Designing a nanobody against a PilZ domain-containing protein

The target is a PilZ domain-containing protein from an unclassified member of Candidatus Omnitrophota. The site lies mostly on its beta strands, with contributions from nearby loops, and mixes hydrophobic, polar and charged side chains.

Target sequence: MIERRKNIRAKKNIPLKLADTAFDIITETVDISSSGVYCRVTRNLVPMSKIEVVLLIPGKDASSPTRKIRCKGVVVRTEPAIIKYADKAHYNIAIFFTDISKKDQKIAEDYVASGNLDPAEIQISQ

Starting nanobody: QVQLVESGGGLVQAGGSLRLSCAASGFTSSIYIMAWYRQAPGKEREWVAAISVTQPVTRYADSVKGRFTISRDNAKNTVYLQMNSLKPEDTAVYYCNVIAEPGRGNFREYWGQGTQVTVSA

Here is the predicted structure of the unmutated complex.
């Protein structure tokens, strides 16, 4: 159990596919952590929906290939998003990774750690 | 320290009822989903029922629909499983499961130690 890990997430738009037997959704993350993603979709994915997740993580530099993470996830939160002039309803969803290999989790961890932490969000409370 | 404590298991005759409880303590952040799983001897752990803390959504495995009801106490971090019309095949250790966000952006899954339910013919 890791109780003292800093909670790191990256506000990055990376390619994301969500799928089950009834649908394929191609979208982008709003943010990503080693344990889950936040994204916006036009299908109402209710909490406890089980889904397959594919993420395409950019390589560190031009010589590094894009890395694919494939895992299973569960929707833990869904909220309607109000988007003015949108043709379709939008939903903000949070997904917890429930079946991710150690290798793929490491890729996510390394990506999030190399992403931008907003310096203003690193606050010392004494 | 985070703890999940199940209670309410026991021995009951087929057709009877039991009510399981799971008290969640030590959570300082949002709990999103509370669920029950079960594991019979020699079988894989299987999901039974789940309830969203943030929305009025419940889900049930097909094998328990119409017989089991999951609920929670809004004032407590406690989830219940009312089990009616129990069958011998419901015999298992029942586990409480919680998905929460203990730190910002850090989603985690927590398990209780389980409570035995035995249904005799």
């Amino acid at each position: 159990m890791i109780e003292r890990r800093k909670n790191i997430r990256a506000k990055k738009n990376i390619p994301l596919k969500l799928a089950d037997t009834a649908f394929d959704i191609i979208t982008e993350t709003v943010d990503i952590s080693s344990s889950g993603v936040y994204c916006r979709v036009t299908r109402n994915l209710v909490p406890m929906s089980k889904i397959e997740v594919v993420l395409l993580i950019p390589g560190k530099d031009a010589s590094s290939p894009t890395r694919k993470i494939r895992c299973k996830g569960v929707v833990v939160r869904t909220e309607p998003a109000i988007i003015k002039y949108a043709d379709k309803a939008h939903y903000n969803i949070a997904i917890f990774f429930t079946d991710i290999s150690k290798k793929d989790q490491k890729i996510a961890e390394d990506y999030v750690a190399s992403g931008n932490l907003d310096p203003a969000e690193i606050q010392i409370s004494q | 320290q985070v703890q999940l404590v199940e209670s309410g298991g026991g021995l009951v005759q087929a057709g009877g009822s039991l009510r399981l409880s799971c008290a969640a303590s030590g959570f300082t952040s949002s709990i999103y989903i509370m669920a029950w799983y079960r594991q019979a001897p020699g079988k894989e752990r299987e999901w039974v029922a789940a309830i969203s803390v943030t929305q009025p959504v419940t889900r049930y495995a097909d094998s328990v629909k119409g017989r089991f009801t999951i609920s929670r106490d809004n004032a407590k971090n406690t989830v219940y499983l009312q089990m009616n019309s129990l069958k011998p095949e419901d015999t298992a250790v029942y586990y409480c499961n919680v998905i929460a966000e203990p730190g910002r952006g850090n989603f985690r899954e927590y398990w209780g130690q389980g409570t035995q339910v035995t249904v005799s013919a």

All structures and binding effects here are computed rather than measured, and may be mistaken. Numbering runs sequentially along each chain, without an antibody scheme, and every substitution is in the binder.

In the starting model, CDR1 rests Y32 against target V76 and R77, and I33 against target M48 and V76. CDR2 covers target P47 with S52 and Q55, and target M48 with A50, V57 and R59. In CDR3, I99, F107 and E109 meet target F96, while backbone hydrogen bonds reach target S33 and S35. This design is the current lead until something outperforms it.

1. S52T and T54W, both in CDR2, make predicted affinity fall sharply. In the current lead, S52 sits against target P47 and T54 only grazes target V76. The variant cannot be placed reliably, so its contacts are unknown. A branched threonine and a bulky tryptophan may crowd the loop, but their effects cannot be separated. Neither is kept.

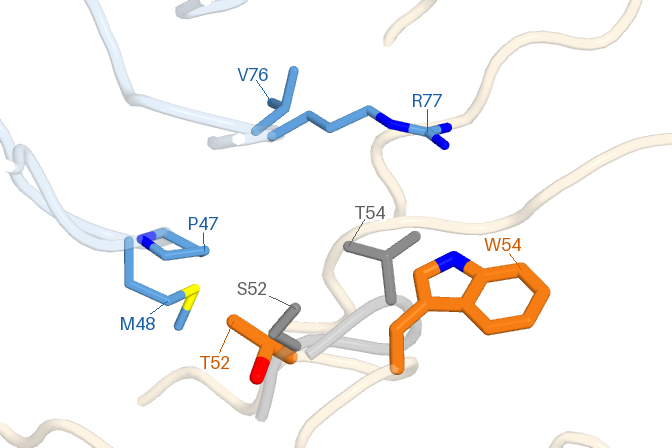
S52T and T54W near target P47, M48, V76 and R77, with old side chains in gray, new ones in orange and target residues in blue. Here and below, any dashes link polar atoms that lie close in one sampled model; the text goes by what most predictions agree on, which may be fewer bonds.

2. With I33L in CDR1 and A50Q in CDR2, the modelled interface deteriorates badly. Both original residues touch target M48, and I33 also reaches target V76. No dependable binding pose emerges for the variant. Leucine branches differently from isoleucine, and glutamine is longer and more polar than alanine, so either could spoil the fit around the methionine. The current lead stays.

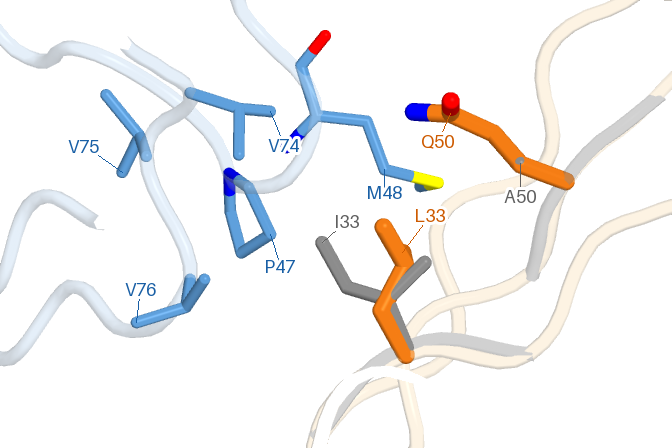
I33L and A50Q, with the variant laid onto the earlier design's pose, beside target P47, M48 and V74 to V76.

3. The CDR2 pair I51W and S52T is predicted to be very harmful. I51 originally just brushes target M48, while S52 meets target P47. Again the new pose is too uncertain to read. S52T also appears in design 1, which makes it a suspect, but each time it comes with a new tryptophan that could be responsible instead. Both substitutions are dropped.

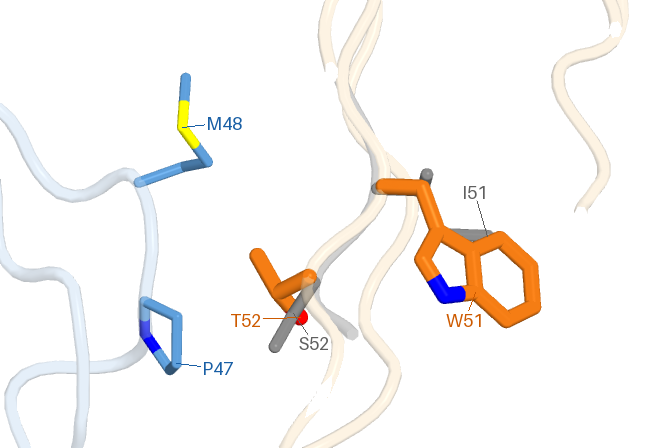
I51W and S52T beside target P47 and M48.

4. Combining I33A in CDR1 with G105V in CDR3 makes predicted affinity fall steeply. Before the change, I33 lies against target M48 and V76, and the G105 backbone hydrogen bonds to target S33 and S35. Alanine offers less hydrophobic surface, and valine restricts the backbone shapes open to glycine. Either could matter, though without a trustworthy pose this is conjecture. The starting design remains the current lead.

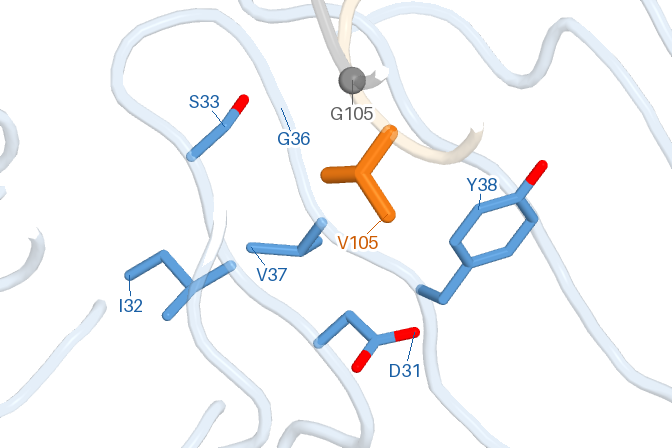
G105V among target D31, I32, S33, G36, V37 and Y38.

5. N106I changes CDR3, and the modelled interface improves. The asparagine hardly reaches target S35, whereas isoleucine lies along target N7, I8 and R9. Its neighbours gain as well: binder E101 settles against target R77, and binder R104 forms a salt bridge with target D31 and leans on target Y38. The benefit could come from the new packing, from a repositioned loop, or from both. This becomes the current lead.

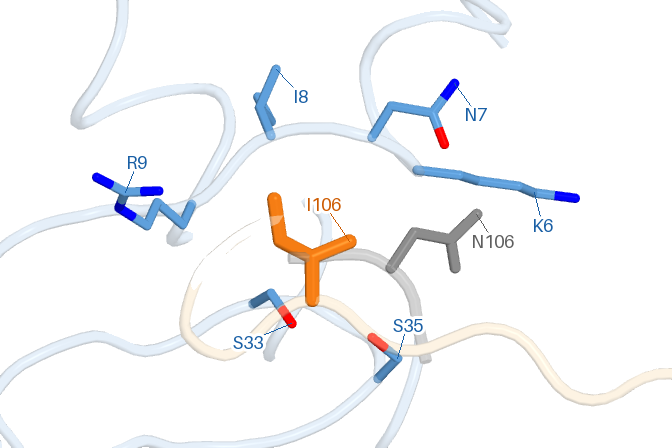
N106I with target K6 to R9, S33 and S35.

6. E101T and G105V, together in CDR3, are predicted to be harmful. E101 has both packing and a salt bridge with target R77, which the shorter, neutral threonine scarcely touches. V105 keeps the backbone hydrogen bond to target S33 and adds contact with target R9, D31, I32 and G36 to Y38. The lost charge pair or strain around the valine may outweigh that extra contact. Only N106I carries forward.

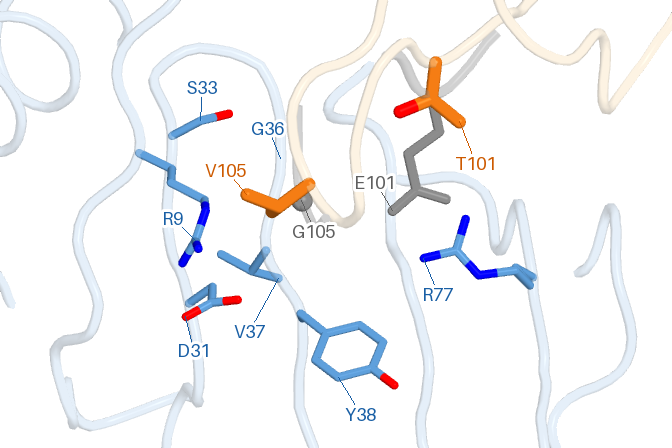
E101T and G105V with target R9, D31, S33, Y38 and R77 among the residues drawn.

7. With Y32G in CDR1 and Q55E in CDR2, predicted affinity rises substantially. Glycine gives up the tyrosine's packing on target V76 and R77, and binder E101 stops packing against that arginine, but binder I33 now reaches target V74. E55 sits on target P47 just as glutamine does. Removing the ring may let CDR1 seat better, and the added negative charge may suit a site with several basic residues. Neither substitution is tested alone, so both join N106I in the current lead without individual credit.

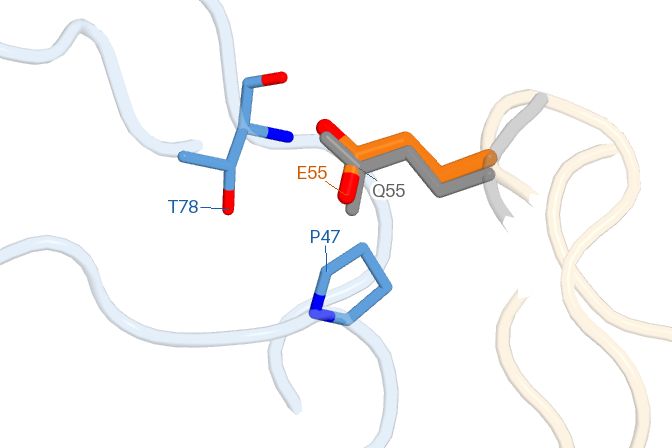
Q55E beside target P47 and T78.

8. P102Y and F107L alter CDR3, and the modelled interface deteriorates. P102 only skims target N7, and tyrosine finds no lasting partner. L107 retains the backbone hydrogen bond to target S35 and contact with target V76 and F96, but lacks the ring's packing on target S35, G36, A94 and I95. Binder I33 also loses target V74, although binder I99 gains packing on target V76 and binder R104 on target D31. Leucine may underfill the space, or removing proline may loosen the loop. Neither is kept.

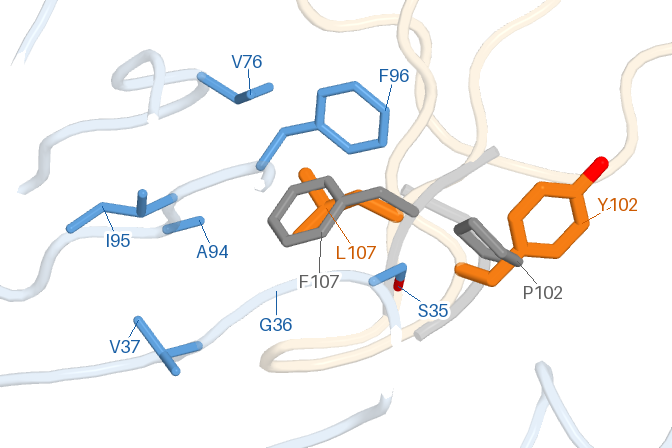
P102Y and F107L with target S35 to V37, V76 and A94 to F96.

9. The reversion I106N is predicted to be harmless, leaving things about level. Isoleucine's contacts with target N7 and R9 give way to asparagine packing on target S33 and hydrogen bonding to target S35. In this background, polar contacts apparently compensate for nonpolar packing, so the gain in design 5 does not establish a need for a hydrophobic residue here. The current lead keeps I106.

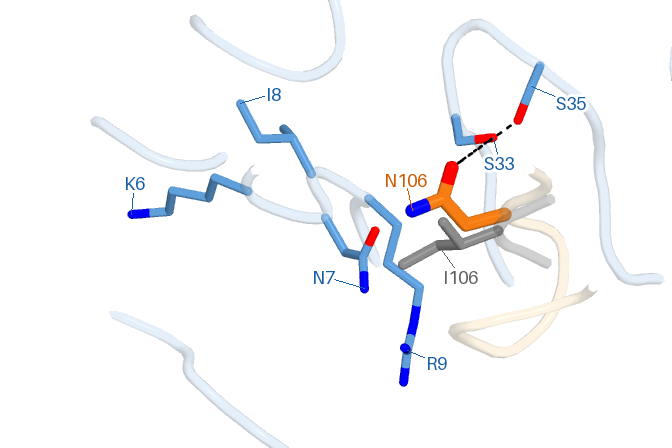
I106N with target K6 to R9, S33 and S35.

10. G32P in CDR1 makes predicted affinity fall. Proline rests on target V76, which glycine only grazes, but binder I33 loses target V74 and binder E55 loses target P47. The rigid ring probably shifts how the loops sit, gaining local contact at the expense of packing elsewhere. G32 stays.

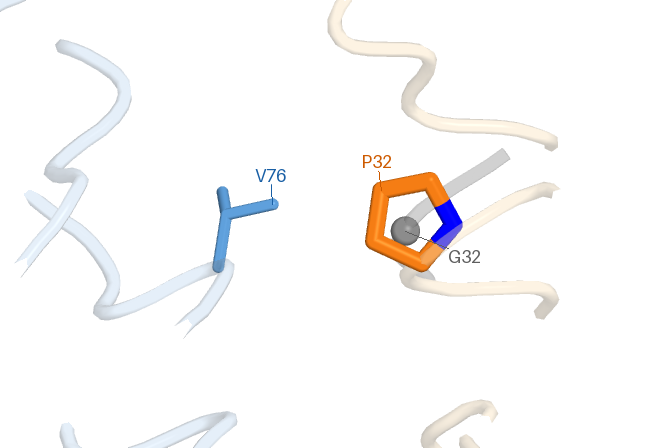
G32P next to target V76.

11. With R104G in CDR3, the modelled interface deteriorates severely. The arginine pairs with target D31 and lies against target Y38, while glycine holds no stable contact. Binder G105 also loses its hydrogen bond to target S33, and binder I106 leaves target R9. New packing by binder E101 on target V76 and R77 does not make up the difference. R104 seems to anchor the loop despite the nearby positive charge of target R9, and it is retained.

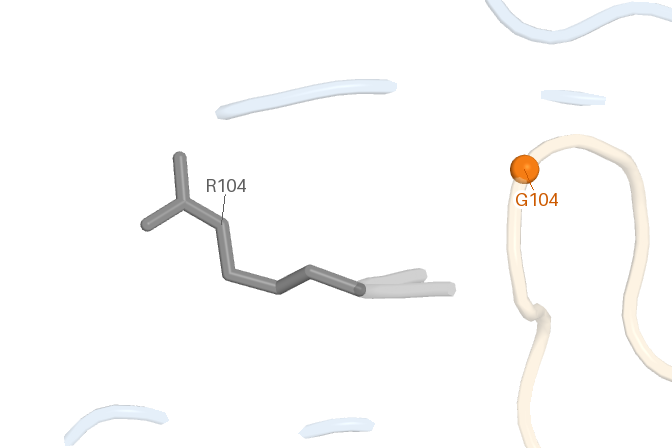
R104G, with the old binder laid onto the new pose and no target residue close enough to draw.

12. G105Q, next door in CDR3, is predicted to be strongly harmful. The backbone hydrogen bond to target S33 survives, but glutamine now lies against target D31 and Y38, and binder R104 loses its interactions with both. The new side chain appears to displace the arginine, replacing a charge pair with neutral contact. That fits a preference for glycine, as do the designs containing G105V, though those have other changes. The current lead is unchanged.

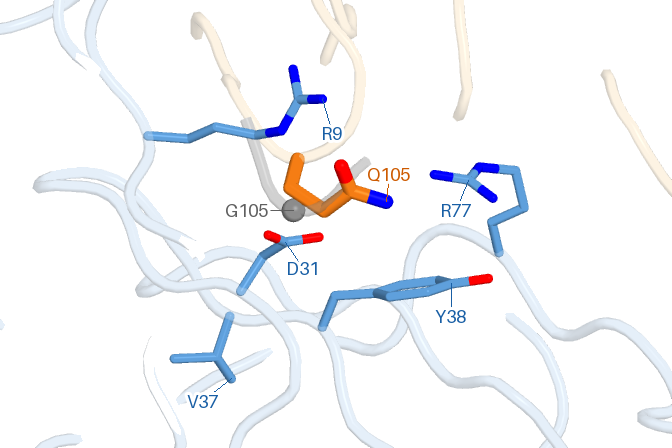
G105Q with target R9, D31, V37, Y38 and R77.

13. Pairing I51V in CDR2 with F107L in CDR3 makes predicted affinity fall a long way. Binder position 51 stays in marginal contact with target M48. L107 keeps the backbone hydrogen bond and much of the packing, but no longer packs against target S35 or A94. As in design 8, binder I99 gains target V76 while binder I33 loses target V74. The repeated pattern suggests that the smaller leucine changes the seating, although F107L is never isolated. Both substitutions are discarded.

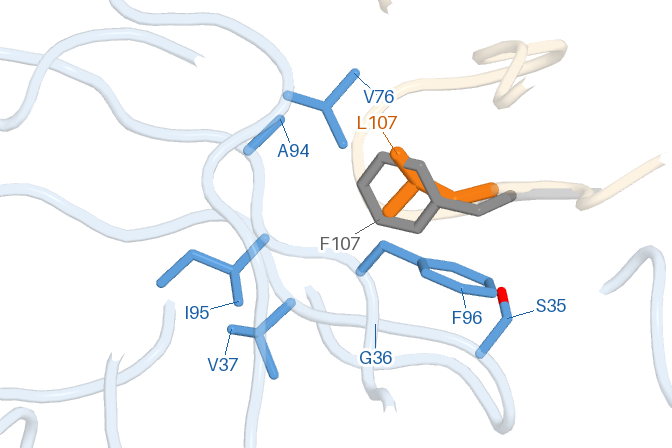
F107L among target S35 to V37, V76 and A94 to F96.

14. E109Q in CDR3 leaves predicted affinity essentially unchanged. Glutamate and glutamine both rest against target F96. They are nearly the same shape, so this contact probably depends little on charge. E109 stays in the current lead.

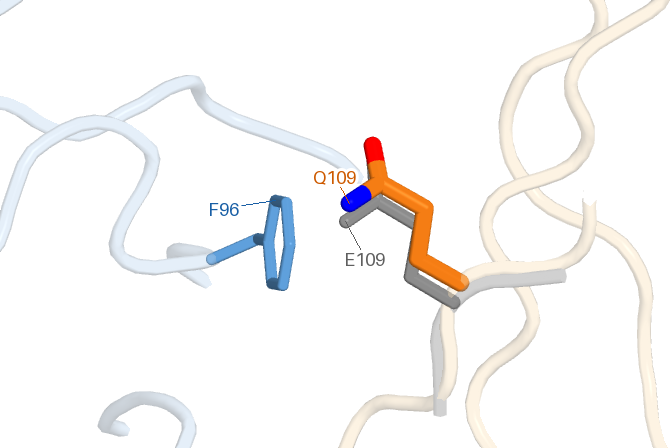
E109Q beside target F96.

15. G32A in CDR1 together with R104A in CDR3 is predicted to be very harmful. A32, like glycine, scarcely meets target V76, and binder I33 loses target V74. A104 still touches target Y38 and gains a backbone hydrogen bond to target R9, but cannot form the salt bridge with target D31. Designs 11 and 12 make that loss a likely cause, though G32A may contribute. Neither is adopted.

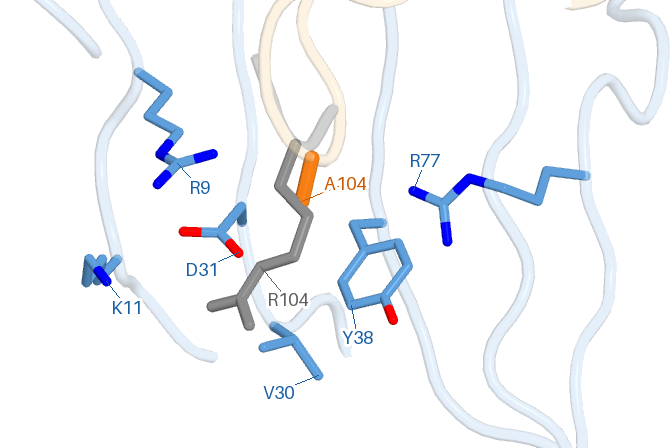
R104A with target R9, K11, V30, D31, Y38 and R77.

The best overall is design 7, which carries Y32G, Q55E and N106I. Its interface is confidently modelled, and its predicted affinity is far above that of the start.

Final nanobody: QVQLVESGGGLVQAGGSLRLSCAASGFTSSIGIMAWYRQAPGKEREWVAAISVTEPVTRYADSVKGRFTISRDNAKNTVYLQMNSLKPEDTAVYYCNVIAEPGRGIFREYWGQGTQVTVSA

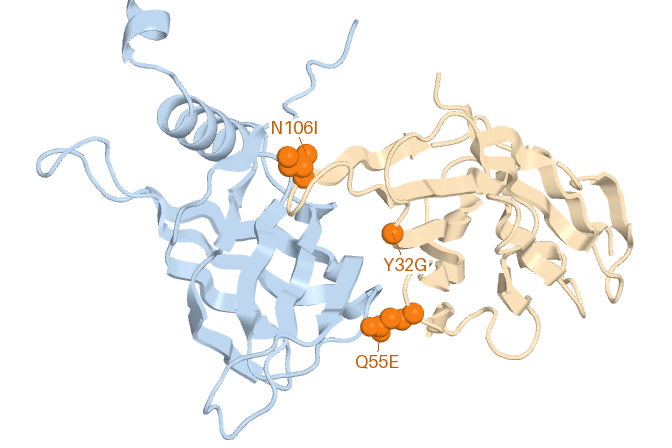
The whole final complex, with the target in pale blue, the binder in pale orange and side chains that differ from the start as orange spheres.

For this target, the predictions favor a CDR3 with arginine at 104 to engage target D31 and Y38, and glycine at 105 to leave it room while hydrogen bonding to target S33. Phenylalanine at binder 107 appears to cover the surface around target V76, A94 and F96 better than leucine. Binder E101 and R108 add salt bridges to target R77 and E3, respectively, though neither is tested alone. There is latitude at binder 106, which takes isoleucine or asparagine in the final background, and at 109, which takes glutamate or glutamine.

In the other loops, the predictions favor binder I33 across target M48, V74 and V76, along with the combination of G32 and E55. Small residues at binder 50 and 52 look safest against target M48 and P47, although that evidence comes from paired substitutions. The models argue against proline at binder 32, shortening R104 and adding bulk at 105, and more tentatively against tryptophan at 51 or 54.